# Designing a minibinder against a DUF3303 protein

The target is a DUF3303 domain-containing protein from Nocardioides, possibly just one domain of it.

Target sequence: MLVLAIERWKDGAAGAVYARLAETGRGLPPSVSVHGSWLDEKLRTCWQVMEGATPQDLEAWKAYWDDLMEIDLVPVLTGQQAQAQIPMTRDRDGGS

The site spans a sheet face bearing target L4, W38, D40, W47 and V49, a stretch from V74 to T78, and a largely helical segment from G79 to I86. The binder has 65 residues.

Starting sequence: SIELTEKQKELFRRLIELGIDGPMNGIIIPEGDKLTIFFITSDGKVKVFTYYLNDDDEIVAEIVQ

Modelled complex:
Amino acid sequence: MLVLAIERWKDGAAGAVYARLAETGRGLPPSVSVHGSWLDEKLRTCWQVMEGATPQDLEAWKAYWDDLMEIDLVPVLTGQQAQAQIPMTRDRDGGS
Amino acid sequence: SIELTEKQKELFRRLIELGIDGPMNGIIIPEGDKLTIFFITSDGKVKVFTYYLNDDDEIVAEIVQ
Repeated sequence: MLVLAIERWKDGAAGAVYARLAETGRGLPPSVSVHGSWLDEKLRTCWQVMEGATPQDLEAWKAYWDDLMEIDLVPVLTGQQAQAQIPMTRDRDGGS
Repeated sequence: SIELTEKQKELFRRLIELGIDGPMNGIIIPEGDKLTIFFITSDGKVKVFTYYLNDDDEIVAEIVQ
């Protein structure tokens, strides 16, 4: 299952976030795949798509970052996965 | 294994038909009868919109980011 993590960094936390990333990493076990990570610097919000985390992995990961950010975790689909649920003729992107 | 509701399927289909290209290349966050779509534009920026059908069966788009 794909999960989107929505990280809302605390005010002024960016330096500490980058320092922890450099020193100890994301805090996710190797069994978790991170497919992409995107930052909106203006809103101090990071979106991260992940796969393979157990509920326990996710709770430990939130605790690892709890001093610097709030994390919301939501199940998601790719656009291709969503399209696959819809019986329609595709004439925009060629169907994959 | 998320299964979209029938309203969400119809909403997504209509977004594609209107020529809104983001949905096919985006990340879809289904919630209730709404779809929040997260996508990266060609210039590398993140855009986030929430779409739903109002009581008049019209698409409403709300900027999240």

All structures and outcomes here come from computer modelling, with no experimental check. Each variant is compared with the baseline, the best design so far. Mutations always name binder residues, and the residues they contact are the target's.

## The helix and the first strand

R13, in the binder's helix, rests on target I86. What does R13K do?

Prediction: the modelled interaction is essentially unchanged, and the baseline stays. Lysine also lies against I86, so either long side chain seems to serve.

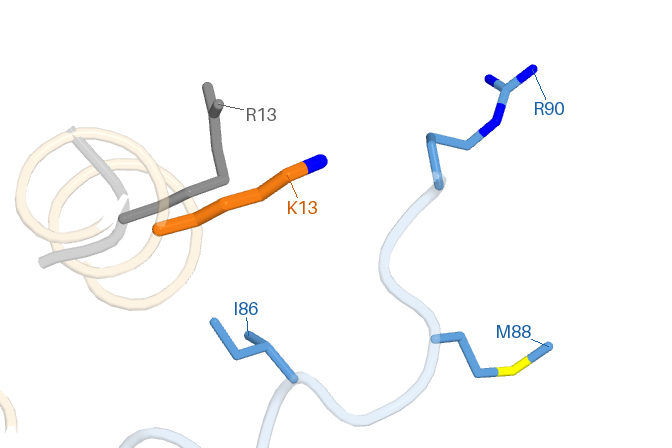
R13K near target I86, M88 and R90, with the old side chain gray, the new one orange and target residues blue. Each close-up shows one of several predicted models, with close polar atoms joined by dashes; only those that persist from model to model count as bonds in the text.

Helix residue F12 covers target G79, A82, Q83 and I86, while I29, in the first strand, meets target L4, V74 and V76. How does F12N+I29V fare?

Prediction: it is a poorer predicted binder. N12 keeps only I86, V29 loses target L4, and binder M24 leaves Q83. Both smaller side chains cover less surface, so either could be responsible.

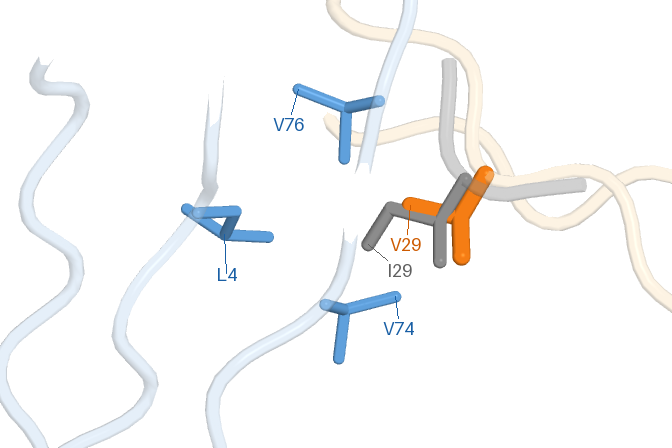
I29V with target L4, V74 and V76.

K9 in the helix lies on target I86, and I40 in the second strand on W38. What follows from K9E+I40Q?

Prediction: the modelled interaction gets weaker. E9 still touches I86, but Q40 has no steady partner. Losing nonpolar cover on W38 may matter, as may the charge reversal.

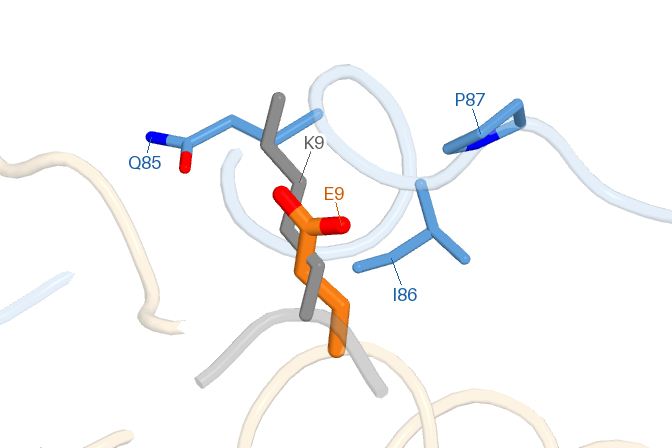
K9E beside target Q85, I86 and P87.

Strand residue I28 makes a backbone hydrogen bond with target L77 and nestles against L77 and G79. R13 leans on I86. What about two aromatics, R13Y+I28F?

Prediction: this is a much poorer predicted binder. F28 keeps the bond and adds T78 and A82, but Y13 only grazes I86 and M88, and binder F12 loses G79. The new ring at 28 may crowd F12, though the tyrosine could also contribute.

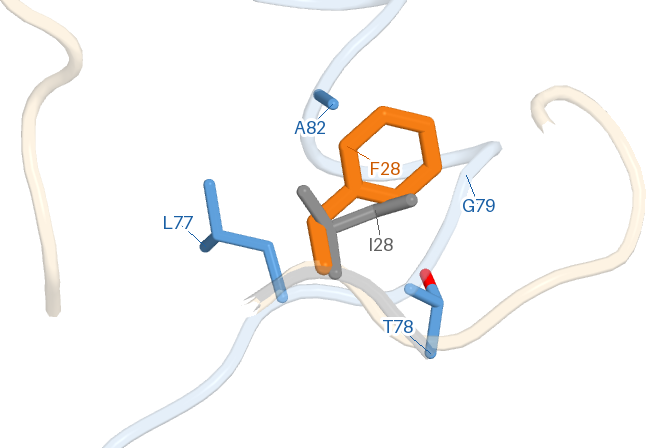
I28F among target L77, T78, G79 and A82.

Q65, the binder's last residue, hydrogen-bonds to target D40 and touches L43 and W47. F12 spans G79 to I86. What comes of F12S+Q65K?

Prediction: modelled binding weakens. K65 keeps its neighbours and forms a salt bridge with D40, while S12 scarcely reaches I86 and binder M24 again leaves Q83. The ion pair probably cannot repay the missing ring.

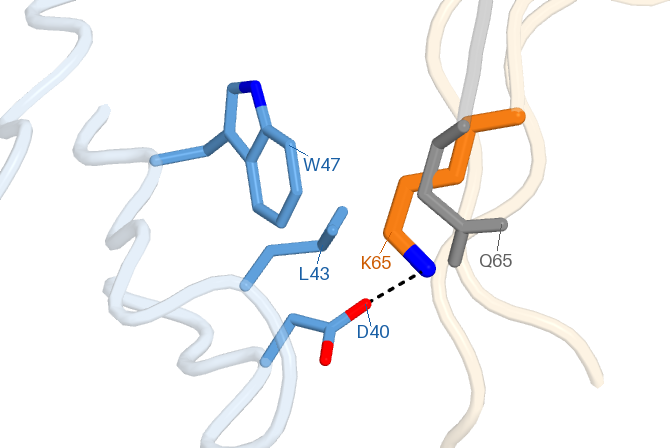
Q65K with target D40, L43 and W47.

F12R+I29T changes the ring on the target's helix and the isoleucine on target L4, V74 and V76. What happens?

Prediction: the modelled interaction gets far weaker. The binder has no reliable placement, so new contacts cannot be read. Bringing a charge and a hydroxyl into two nonpolar contacts is a plausible cause.

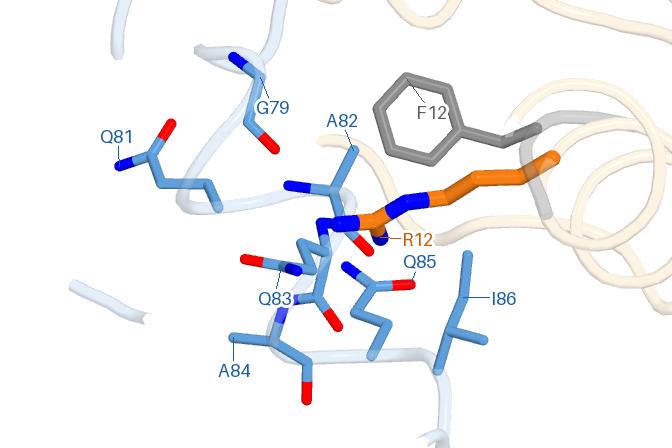
F12R, laid onto the earlier design's pose, near target G79, A82, Q83 and I86.

## The sheet and its edge

I29 meets target L4, V74 and V76, and I40 sits on W38. How does I29M+I40P compare?

Prediction: it is about as good a predicted binder, and the baseline stays. M29 retains both valines and P40 still touches W38. Both remain nonpolar, which may explain the tolerance.

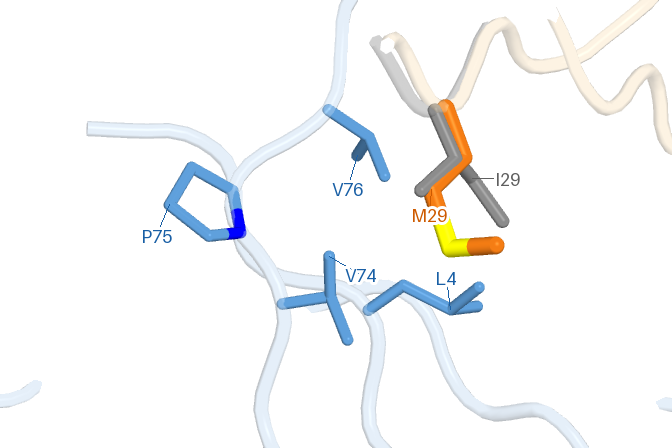
I29M with target L4, V74, P75 and V76.

F12 and I28 both touch target G79, with F12 extending to I86 and I28 lying on L77. What does F12V+I28A do?

Prediction: the result is a poorer predicted binder. V12 retains A82, Q83 and I86, while A28 keeps only its backbone bond. Neither reaches G79, suggesting that these side chains need size as well as nonpolar character.

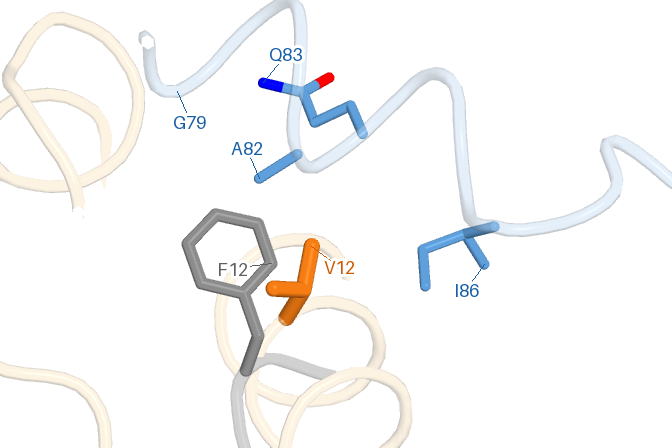
F12V against target G79, A82, Q83 and I86.

V48, in the third strand, has no steady target contact, while I28 lies on L77 and G79. What is expected of I28Y+V48W?

Prediction: the modelled interaction weakens. Y28 preserves the old contacts and W48 gains target I6 and W47. The contacts do not explain the loss, although either ring might fit awkwardly.

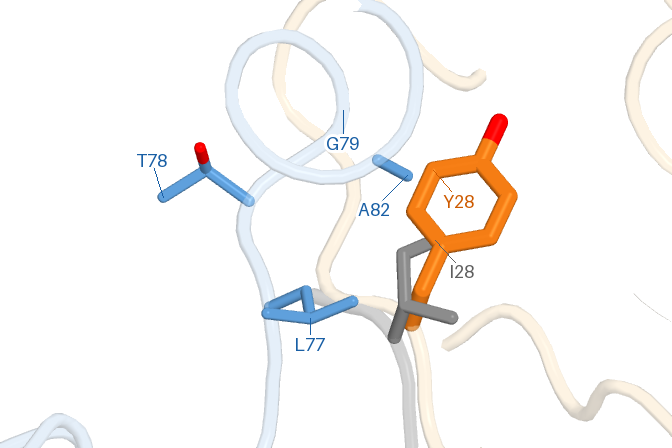
I28Y beside target L77, T78, G79 and A82.

## Around the target's L77 and Q83

S1, at the binder's N-terminus, has no regular partner. Does S1Q change anything?

Prediction: modelled binding stays level, and the baseline stands. Q1 reaches target L77, but a contact from a chain end, which is often mobile, may be worth little.

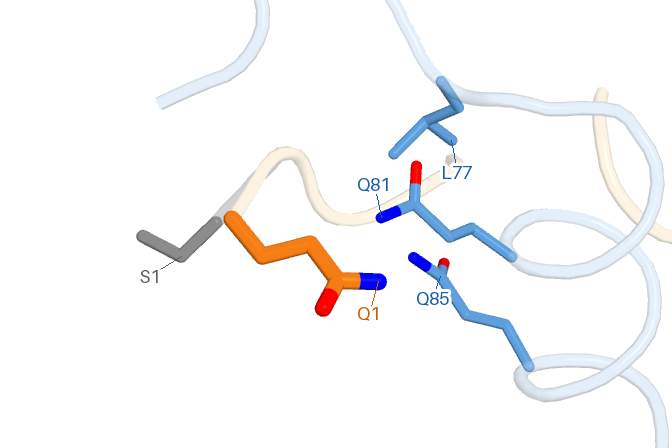
S1Q near target L77, Q81 and Q85.

Loop residue M24 rests against target Q83. What does M24N bring?

Prediction: it is a better predicted binder and becomes the baseline. N24 only brushes G79, Q80 and Q83, so packing does not explain the gain. A small polar group may suit these glutamines better than methionine does.

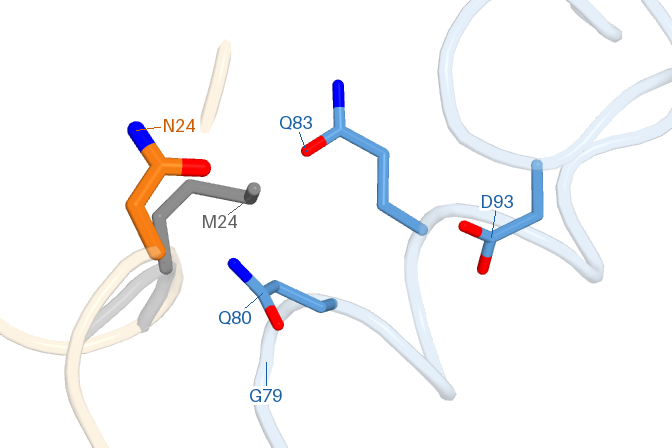
M24N with target G79, Q80 and Q83.

I28 lies on target L77 and G79, and I40 on W38. How do two methionines, I28M+I40M, fare?

Prediction: the modelled interaction becomes much weaker. M28 trades G79 for A82. M40 stays on W38, but binder F38 shifts from W38 to target L4. Isoleucine's branched shape may matter at 28, where every replacement accompanies a loss, though always alongside another mutation.

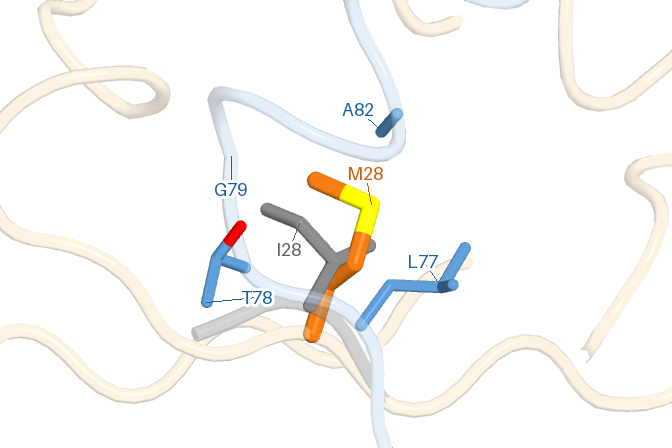
I28M among target L77, T78, G79 and A82.

I2, near the N-terminus, covers target P75, V76 and L77, and its backbone bonds to Q85. What is the effect of I2A?

Prediction: the variant is a poorer predicted binder. A2 keeps the bond and L77 but loses P75 and V76. With just one mutation, the cost most likely comes from this lost nonpolar packing.

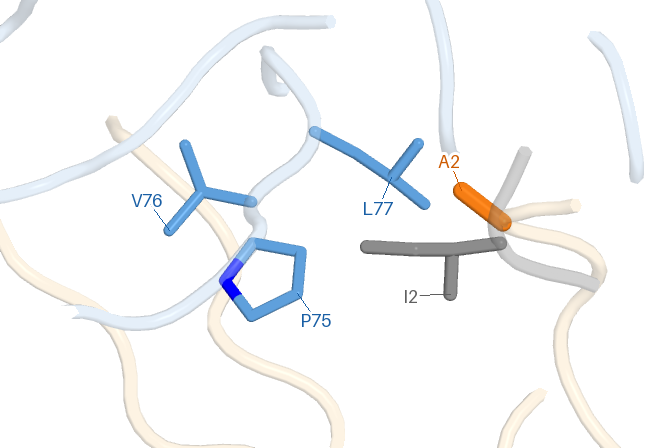
I2A with target P75, V76 and L77.

## The tryptophan face and the flanking loops

In the third strand, K45 has no steady partner, while V48 now touches target W47. What does K45R+V48L do?

Prediction: the modelled interaction gets stronger, and both mutations enter the baseline. R45 still has no partner and L48 stays on W47. Leucine may fit the ring better without tryptophan's bulk, but the two mutations cannot be separated.

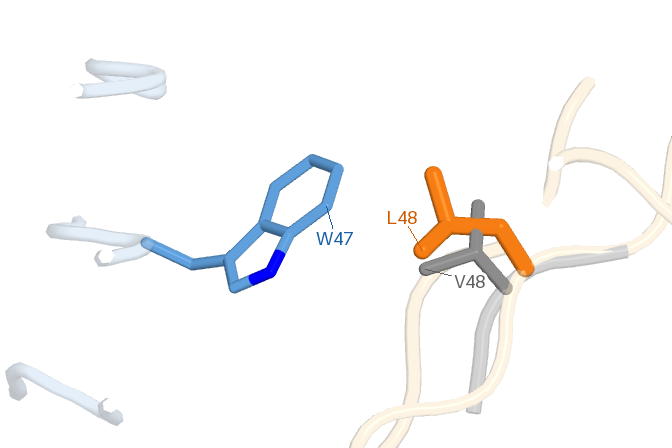
V48L beside target W47.

Helix residue E17 makes no lasting target contact, and loop residue P23 skims G79. What about E17D+P23K?

Prediction: this is a poorer predicted binder. D17 remains unpartnered, K23 grazes Q83, and binder I28 gains A82. These contacts offer no clear reason, though aspartate is generally less suited to helices than glutamate.

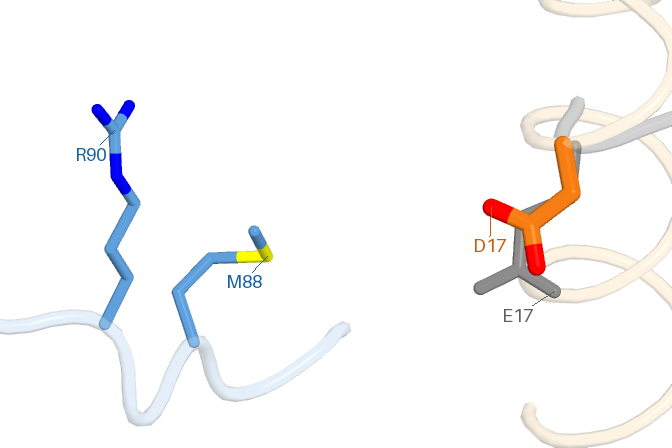
E17D near target M88 and R90.

F38, in the second strand, lies against target W38 and W47. How does F38M fare?

Prediction: modelled binding strengthens, giving a new baseline. M38 keeps both tryptophans and adds target L4. A flexible nonpolar chain probably follows this surface better than a rigid ring.

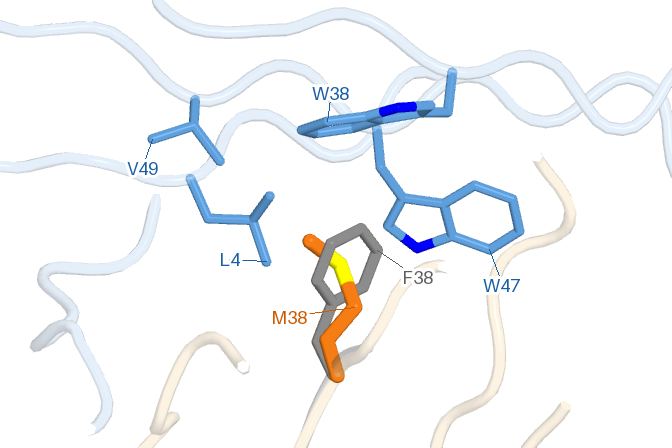
F38M among target L4, W38, W47 and V49.

P23 skims target G79, and Q65 bonds to D40 while touching W47. What comes of P23A+Q65N?

Prediction: it is a better predicted binder, and both mutations are kept. A23 still skims G79, while N65 loses the hydrogen bond and only brushes D40, L43 and W47. The contacts leave the gain unexplained, but a bond to D40 appears dispensable.

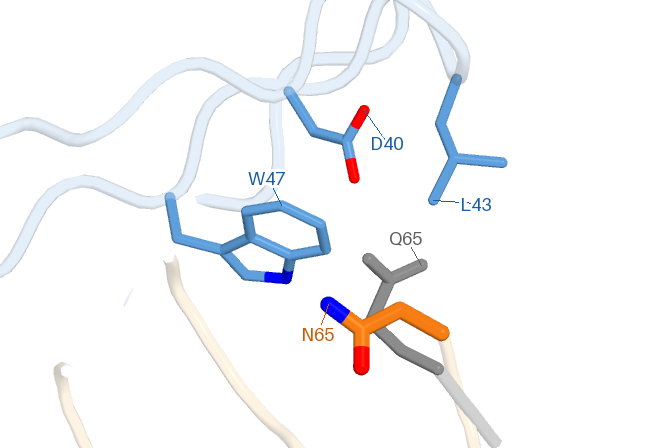
Q65N with target D40, L43 and W47.

In this baseline, N24 hydrogen-bonds to target Q83. What does N24D do?

Prediction: the modelled interaction holds about steady, so asparagine stays. D24 makes hydrogen bonds involving backbone with Q80 and Q83. Either small polar residue seems to suit this spot.

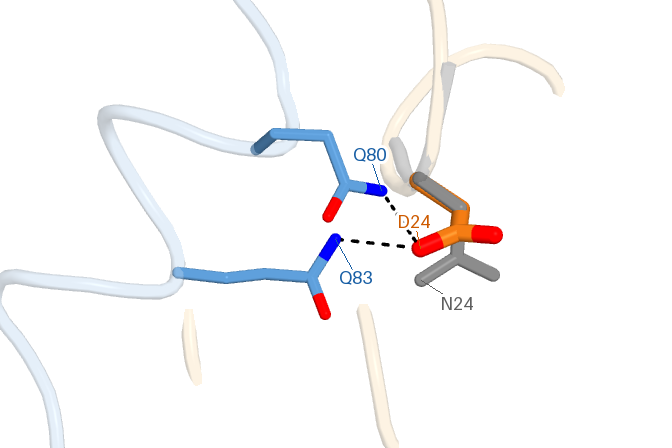
N24D beside target Q80 and Q83.

## The whole interface

The best design carries P23A+M24N+F38M+K45R+V48L+Q65N. It is a far better predicted binder than the start, with a confidently modelled interface.

Final sequence: SIELTEKQKELFRRLIELGIDGANNGIIIPEGDKLTIMFITSDGRVKLFTYYLNDDDEIVAEIVN

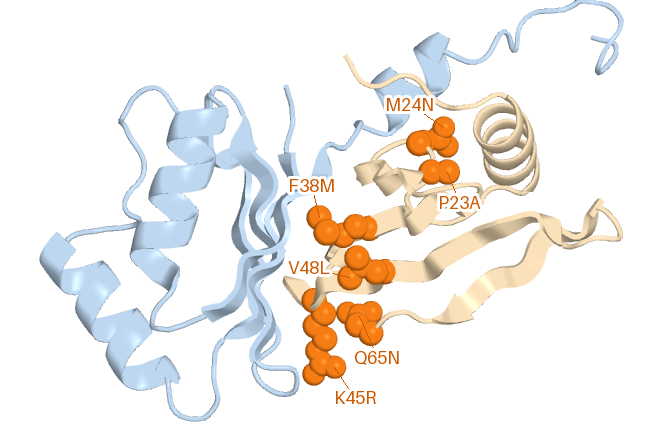
The final complex, with the target pale blue, the binder pale orange and side chains that differ from the start as orange spheres.

What does this target want? The predictions favor a strand held by backbone hydrogen bonds, from binder G26 to target G79 and binder I28 to target L77, with nonpolar packing on both sides. Toward the target's helix, they favor a large ring at binder position 12, isoleucine at 28, arginine or lysine at 13, and a small polar residue at 24. Binder I2 supplies the nonpolar bulk over target P75 to L77.

On the sheet, they favor nonpolar residues at binder positions 27 and 29 against target V76, and flexible methionine at 38 against target L4, W38 and W47. Binder I40, V46 and L48 complete the cover of the tryptophans.

The predictions argue against trimming I2 and, less firmly because the mutations come in pairs, against small or polar residues at 12, any replacement tried at 28, and polar residues at 29 or 40. An extra contact or salt bridge does not by itself promise stronger predicted binding.